Designing a nanobody against a Parcubacteria RelE/ParE family toxin

Y65 stands out at this site on the target, a type II toxin-antitoxin system RelE/ParE family toxin from the Parcubacteria group. Its aromatic ring sits on a strand, with polar Q67 and N68 just along the chain, F75 nearby, and a loop that offers L48, A49 and H50.

Target sequence: MNIIRTDDFESSFLKLPLEIQRLYSTQAKRFRENWRDPRLHIKKVRGLAHVFSFRITRRYRVLFYFQNAETAIFFDVDHRKDVYE

Starting nanobody: QVQLQESGGGLVQAGGSLRLSCAASGTLVSINIMGWYRQAPGKEREFVATITPLGDTKYADSVKGRFTISRDNAKNTVYLQMNSLKPEDTAVYYCAVVIISRHPRQYWGQGTQVTVSS

Predicted starting complex, target first:
Amino acid sequence: MNIIRTDDFESSFLKLPLEIQRLYSTQAKRFRENWRDPRLHIKKVRGLAHVFSFRITRRYRVLFYFQNAETAIFFDVDHRKDVYE
Amino acid sequence: QVQLQESGGGLVQAGGSLRLSCAASGTLVSINIMGWYRQAPGKEREFVATITPLGDTKYADSVKGRFTISRDNAKNTVYLQMNSLKPEDTAVYYCAVVIISRHPRQYWGQGTQVTVSS
């Protein structure tokens, strides 16, 4: 699977803690080799057609869509925060 | 505020053609995932066609070879060319946008009725 990262992704990525950036590299390698790797925890994003996520950690995920069968577009990486539990 | 307005629906004989238009405001069709969906009476809304920012297209099996999604970035408009129409294509057709950004959201148009008579 080919990966293209948008400018918005790059901007969000550079703001991540360095440890999360390192863990991203592990998950991105897994994605390139087999995007169906169960360690990615790939999910469709509820309410957003054609948008998927994979997990870096329990708190950080990458948002992407498939440009075609061979290329995925990473357009954001965000922190999932449960602030008012 | 993102708004989508569909037009071009109507009554057409089986075997005929229609072109639907979806005019967008508040966002650009060129940088987002655009799609067409339809809902027949008593059925769930179903996927018809999609076009990605770089122009890759996908279609439901039921419309492949008959329908074509396209866009005009200068007019900020997406089209659905529907050829060889069948009574089974009768539905309300909806345009949708998925905003590809840090804060992704999906918006729907109001729909346009397409009725195909035998």

Numbering runs sequentially along each chain and follows no antibody scheme. At the start, binder I33, T52, P53 and I100 surround target Y65, while binder Y37, F47 and T50 meet target H50. The structures and effects on binding all come from computation, so take them as plausible guesses that nobody has measured. Each step starts from the best design so far and is compared with it.

Step 1. With I to L at position 33 and L to S at position 54, what happens to predicted binding is that it falls sharply. I33 in CDR1 lies against target H50 and Y65, and L54 in CDR2 against target Q67. The variant cannot be placed reliably on the target, so no new contacts explain the loss. The starting design stays.

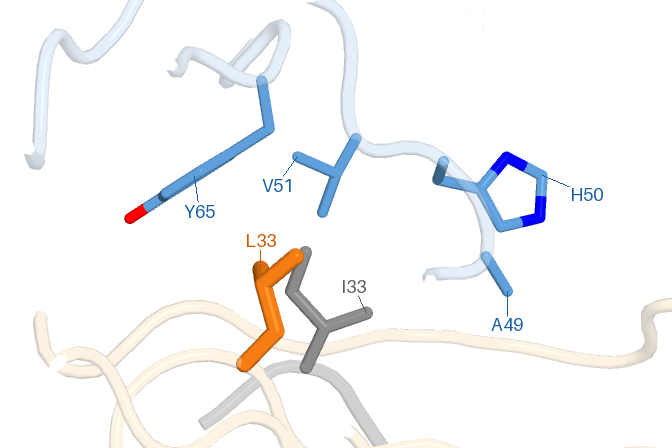
I to L at position 33 near target H50 and Y65, with the old side chain gray, the new one orange and target residues blue. These views use one predicted model apiece and draw its polar contacts as dashes; a bond that most other predictions lack is treated as absent in the text.

Step 2. T to F at position 52 with D to N at position 56 is likely, by prediction, to benefit binding. In CDR2, F52 gives up threonine's hydrogen bond to target Q67 but reaches H50 as well as Y65, plausibly because a ring suits these aromatic neighbours. N56 hydrogen-bonds to the backbone of target Q67, and binder T50 takes over from Y37 in bonding to target H50. Both changes are carried forward.

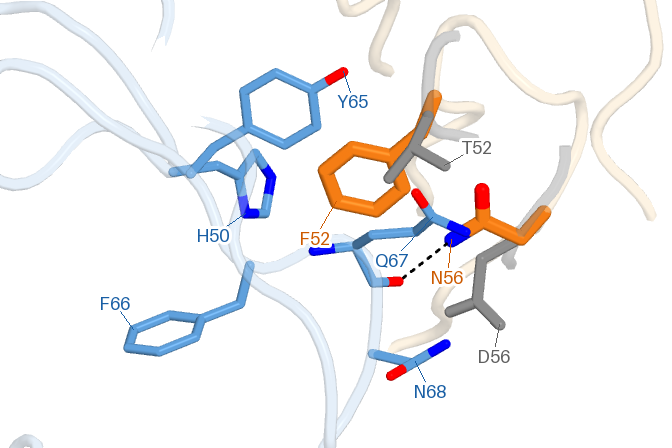
T to F at position 52 and D to N at position 56, with target H50, Y65 and Q67.

Step 3. Given P to L at position 53, S to G at position 101 and Q to E at position 106, modelled binding drops steeply. The CDR3 contacts hardly change, and E106 still holds the target's G47 to A49 stretch. L53, however, loses proline's contact with target Y65. That loss, looser loops or the new charge could be responsible.

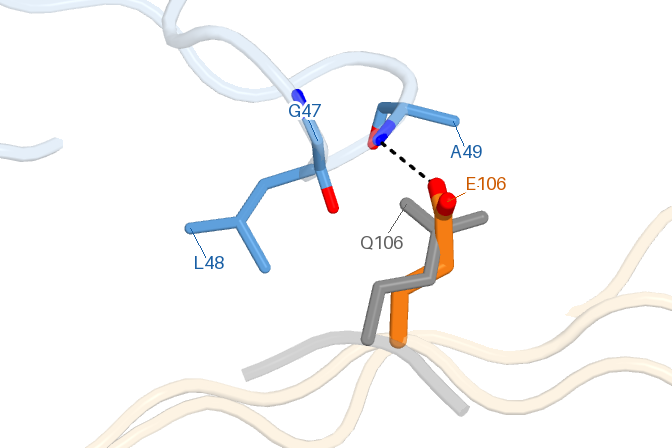
Q to E at position 106 beside target G47, L48 and A49.

Step 4. The variant with I to R at position 33, P to V at position 53 and I to R at position 100 is expected to lose much of its affinity. It docks differently: R33 forms a salt bridge with target D8, V53 moves to target L48 and L63, and R100 keeps target F75. All have left target Y65, suggesting that long, charged side chains fit poorly around that ring.

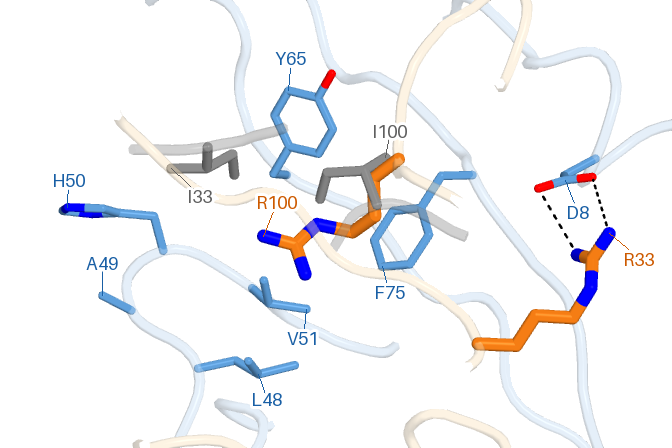
I to R at positions 33 and 100, with target D8, H50, Y65 and F75.

Step 5. V to M at position 98, I to W at position 100 and H to N at position 103 together appear highly detrimental to computed binding. In CDR3, V98 rests on target L48 and A49, and I100 on target Y65 and F75, while H103 only grazes target D82. Larger side chains may crowd this patch, but there is no trustworthy complex to check.

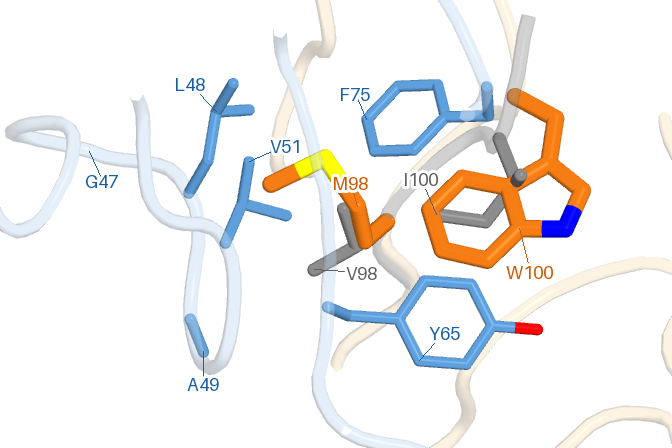
V to M at position 98 and I to W at position 100, laid onto the earlier pose near target L48, A49, Y65 and F75.

Step 6. With I to L at position 100, R to S at position 102 and P to A at position 104, predicted binding stays about where it is. L100 keeps target Y65 and F75. S102 removes a positive charge near target K15 but gives up close contact with D8 and D76, and A104 keeps target F75 while losing L48 and L63. Gains and losses may cancel, and the step 2 design stays.

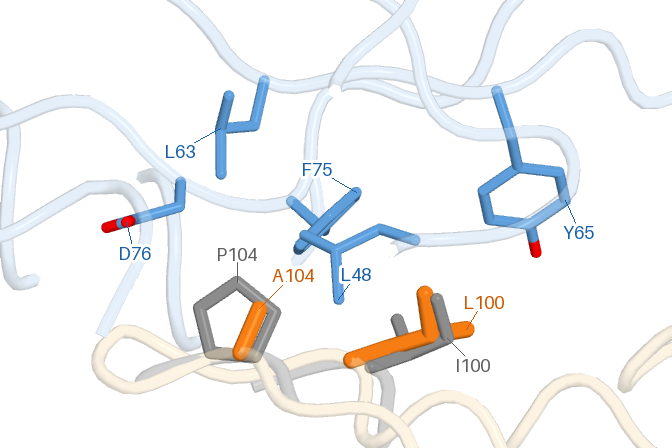
I to L at position 100 and P to A at position 104, with target L48, L63, Y65 and F75.

Step 7. P to L at position 53 with N to D at position 56 is likely detrimental to modelled binding. L53 leaves target Y65 and finds no lasting partner, and D56 trades the backbone bond to target Q67 for contact with N68. CDR3 also loses some of its hold, so the disturbance seems to spread beyond CDR2.

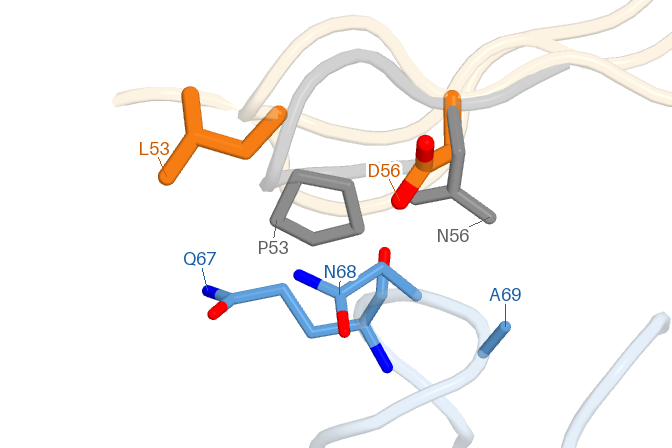
P to L at position 53 and N to D at position 56 near target Q67 and N68, with the old binder laid onto the new pose.

Step 8. Given I to S at position 33 and V to M at position 98, computed binding drops heavily, and no dependable pose emerges. Serine is probably too small and polar to replace isoleucine against target H50 and Y65, and methionine may be too long for valine's place by target L48 and A49.

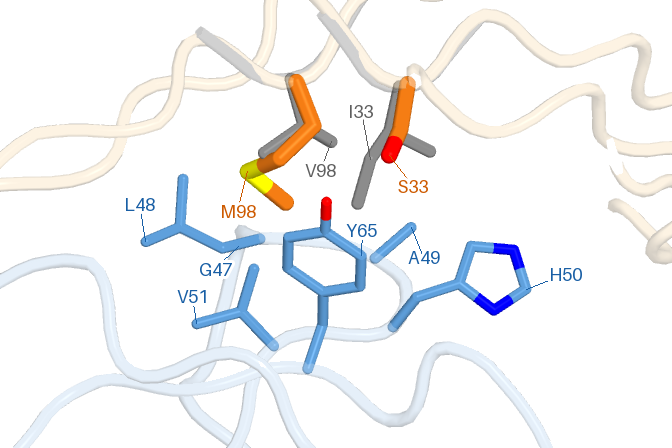
I to S at position 33 and V to M at position 98, laid onto the earlier pose near target L48, A49, H50 and Y65.

Step 9. The variant with P to L at position 53, N to D at position 56 and Q to T at position 106 is predicted to lose a great deal of affinity. D56 hydrogen-bonds to target Q67 and N68, but L53 again lacks a partner. T106 bonds to the target backbone at G47 instead of A49 and no longer lies along the loop. Only this change separates the variant from step 7's milder loss, suggesting that glutamine's reach matters.

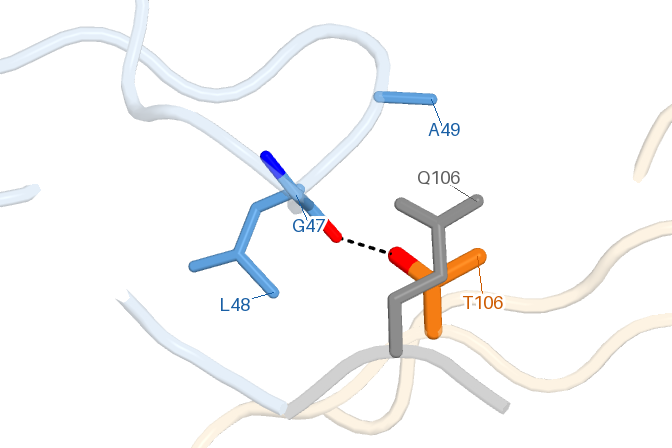
Q to T at position 106 beside target G47, L48 and A49.

Step 10. P to S at position 53, L to E at position 54 and S to E at position 101 appear very harmful to predicted binding. E54 hydrogen-bonds to target Q67, but S53 only brushes target Y65, and binder V98 lifts off target L48 and A49. E101 also brings negative charge toward target D8, which may be unfavourable.

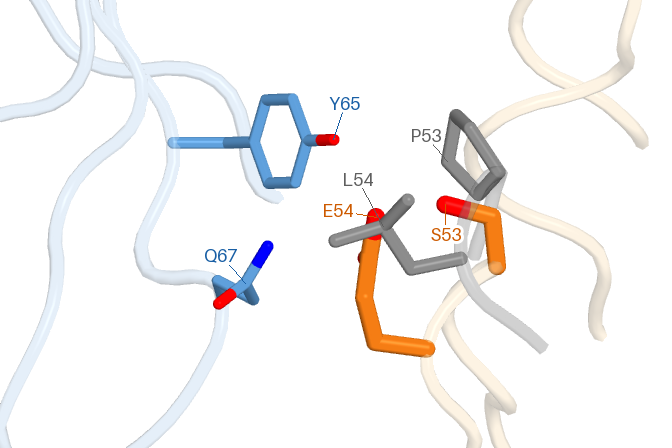
P to S at position 53 and L to E at position 54, with target Y65 and Q67.

Step 11. With T to Y at position 50, P to V at position 53 and H to S at position 103, modelled binding goes far down. Binder Y50 still touches target H50 but loses threonine's hydrogen bond, and binder F47 loses that histidine, perhaps crowded out by the tyrosine. V53 scarcely reaches target Y65, and S103 makes no lasting contact.

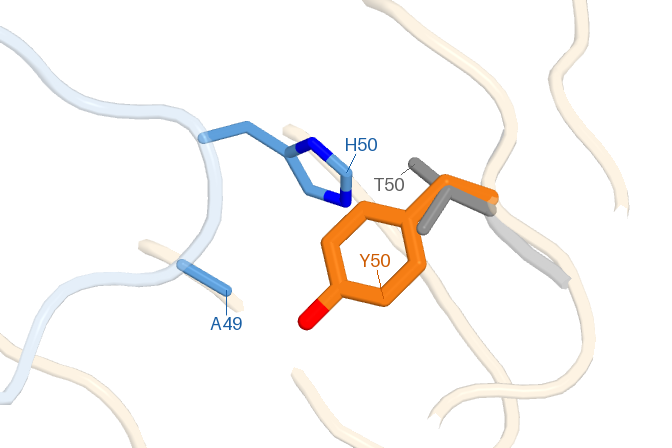
T to Y at binder position 50, with target A49 and H50.

Step 12. Combining N to D at position 56, I to V at position 100 and P to A at position 104 is likely beneficial for computed binding. D56 hydrogen-bonds to target Q67 and N68, while binder F52 and the backbone of L54 also engage Q67. V100 keeps target Y65 and F75, and A104 keeps target L48 and F75. Smaller CDR3 side chains may let CDR2 settle closer, though no change is tested alone. All three are carried forward.

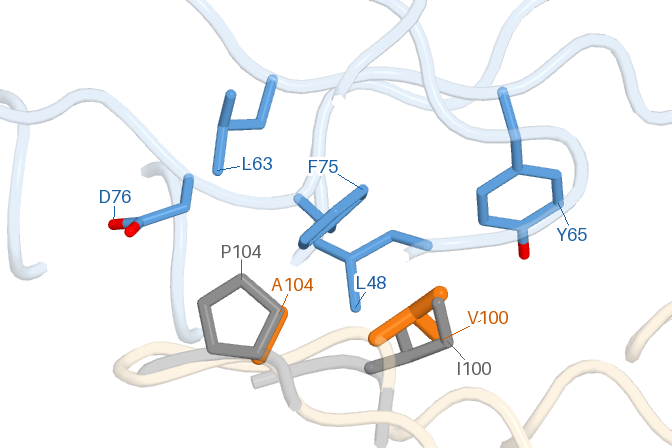
I to V at position 100 and P to A at position 104, with target L48, L63, Y65 and F75.

Step 13. Given I to F at position 33 and L to S at position 54, predicted binding drops sharply. F33 still meets target H50 and Y65, but S54 loses the backbone bond to target Q67, and binder F52 and D56 let go of Q67 too. Either the bulkier ring or the missing leucine could unseat CDR2.

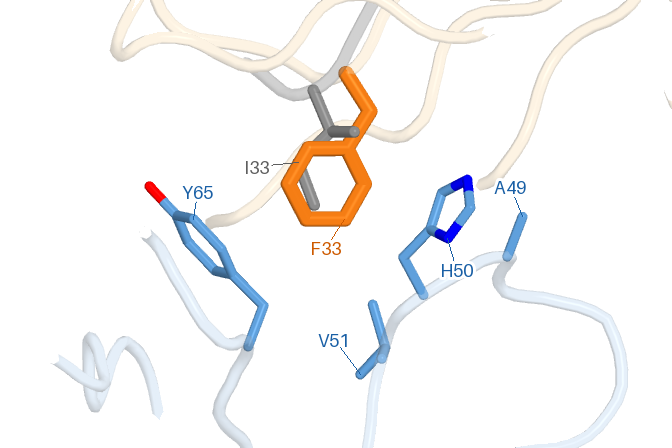
I to F at position 33 near target H50 and Y65.

Step 14. The variant with F to H at position 52 and S to V at position 101 is expected to have far lower affinity. F52 spans target H50, Y65 and Q67, whereas S101 only skims target D8 and F75. The smaller, more polar histidine is the likelier cause, although the variant's placement is too uncertain to tell.

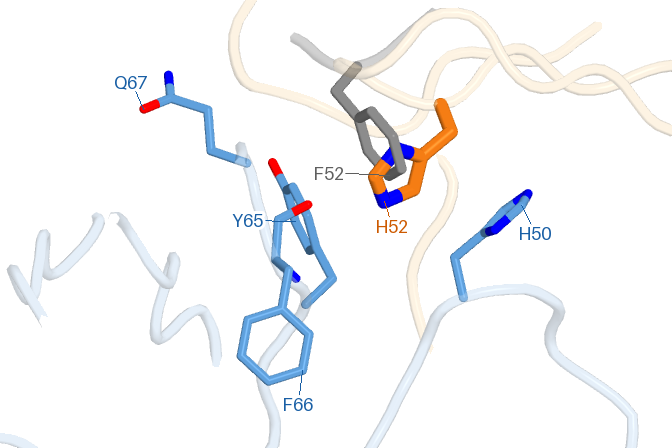
F to H at position 52, with target H50, Y65 and Q67.

Step 15. L to N at position 54 with R to H at position 102 appears detrimental to modelled binding. H102 avoids arginine's charge near target K15 and hydrogen-bonds to target S12 and D76. But N54 loses the backbone bond to target Q67, and binder F52 and D56 again release that residue, which seemingly outweighs the new bonds.

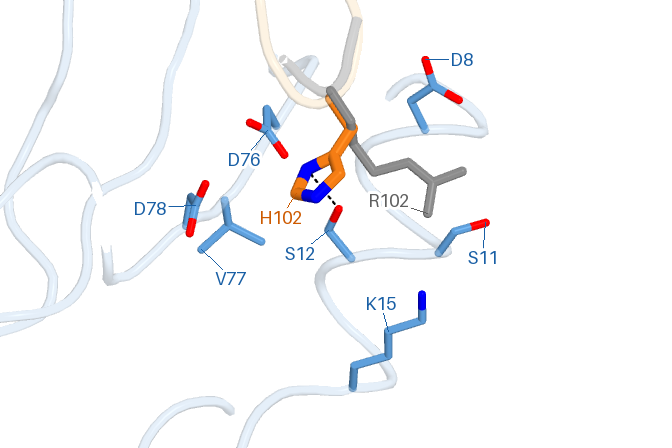
R to H at position 102, with target S12, K15 and D76.

Step 16. With L to R at position 54, A to D at position 104 and R to K at position 105, predicted binding goes down a long way. The binder shifts, R54 moves from target Q67 to I73, and binder I33 leaves target H50 and Y65. Neither D104 nor K105 holds the target, and aspartate probably suits the greasy target L48 and F75 poorly.

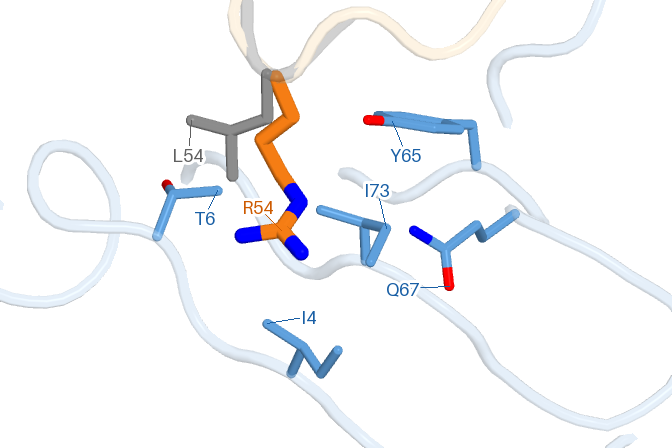
L to R at position 54 near target Q67 and I73, with the old binder laid onto the new pose.

The best design overall comes from step 12 and is predicted to bind far better than the start. It carries T to F at position 52, I to V at position 100 and P to A at position 104, with position 56 back at D.

Final sequence: QVQLQESGGGLVQAGGSLRLSCAASGTLVSINIMGWYRQAPGKEREFVATIFPLGDTKYADSVKGRFTISRDNAKNTVYLQMNSLKPEDTAVYYCAVVIVSRHARQYWGQGTQVTVSS

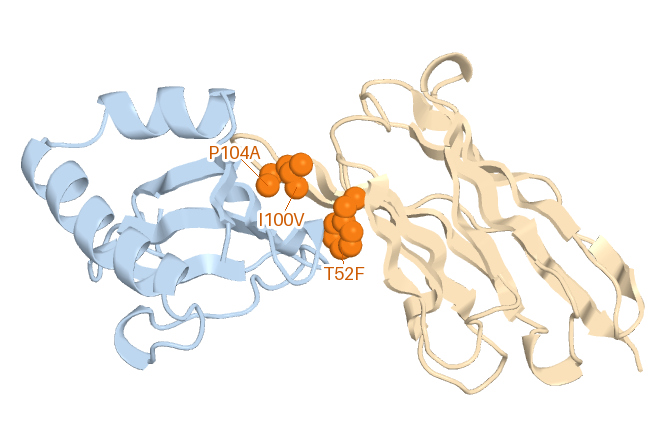
The final complex, with the target pale blue, the binder pale orange and side chains that differ from the start as orange spheres.

The predictions favor a snug, mostly nonpolar cover over target H50 and Y65: branched I33, aromatic F47 and F52, and rigid P53, with small, polar T50 bonding to the histidine. They favor binder L54 and D56 at target Q67 and N68, compact nonpolar V98, V100 and A104 across the target's L48 and F75 patch, and binder Q106 reaching the backbone of target A49.

They argue against charge or much extra bulk at binder positions 33, 100 and 104, a longer side chain at 98, and trading the grip on target Q67 for bonds at the rim. Every variant that replaces binder I33, P53 or L54 fares worse, though always alongside other changes, so keeping them is the cautious choice.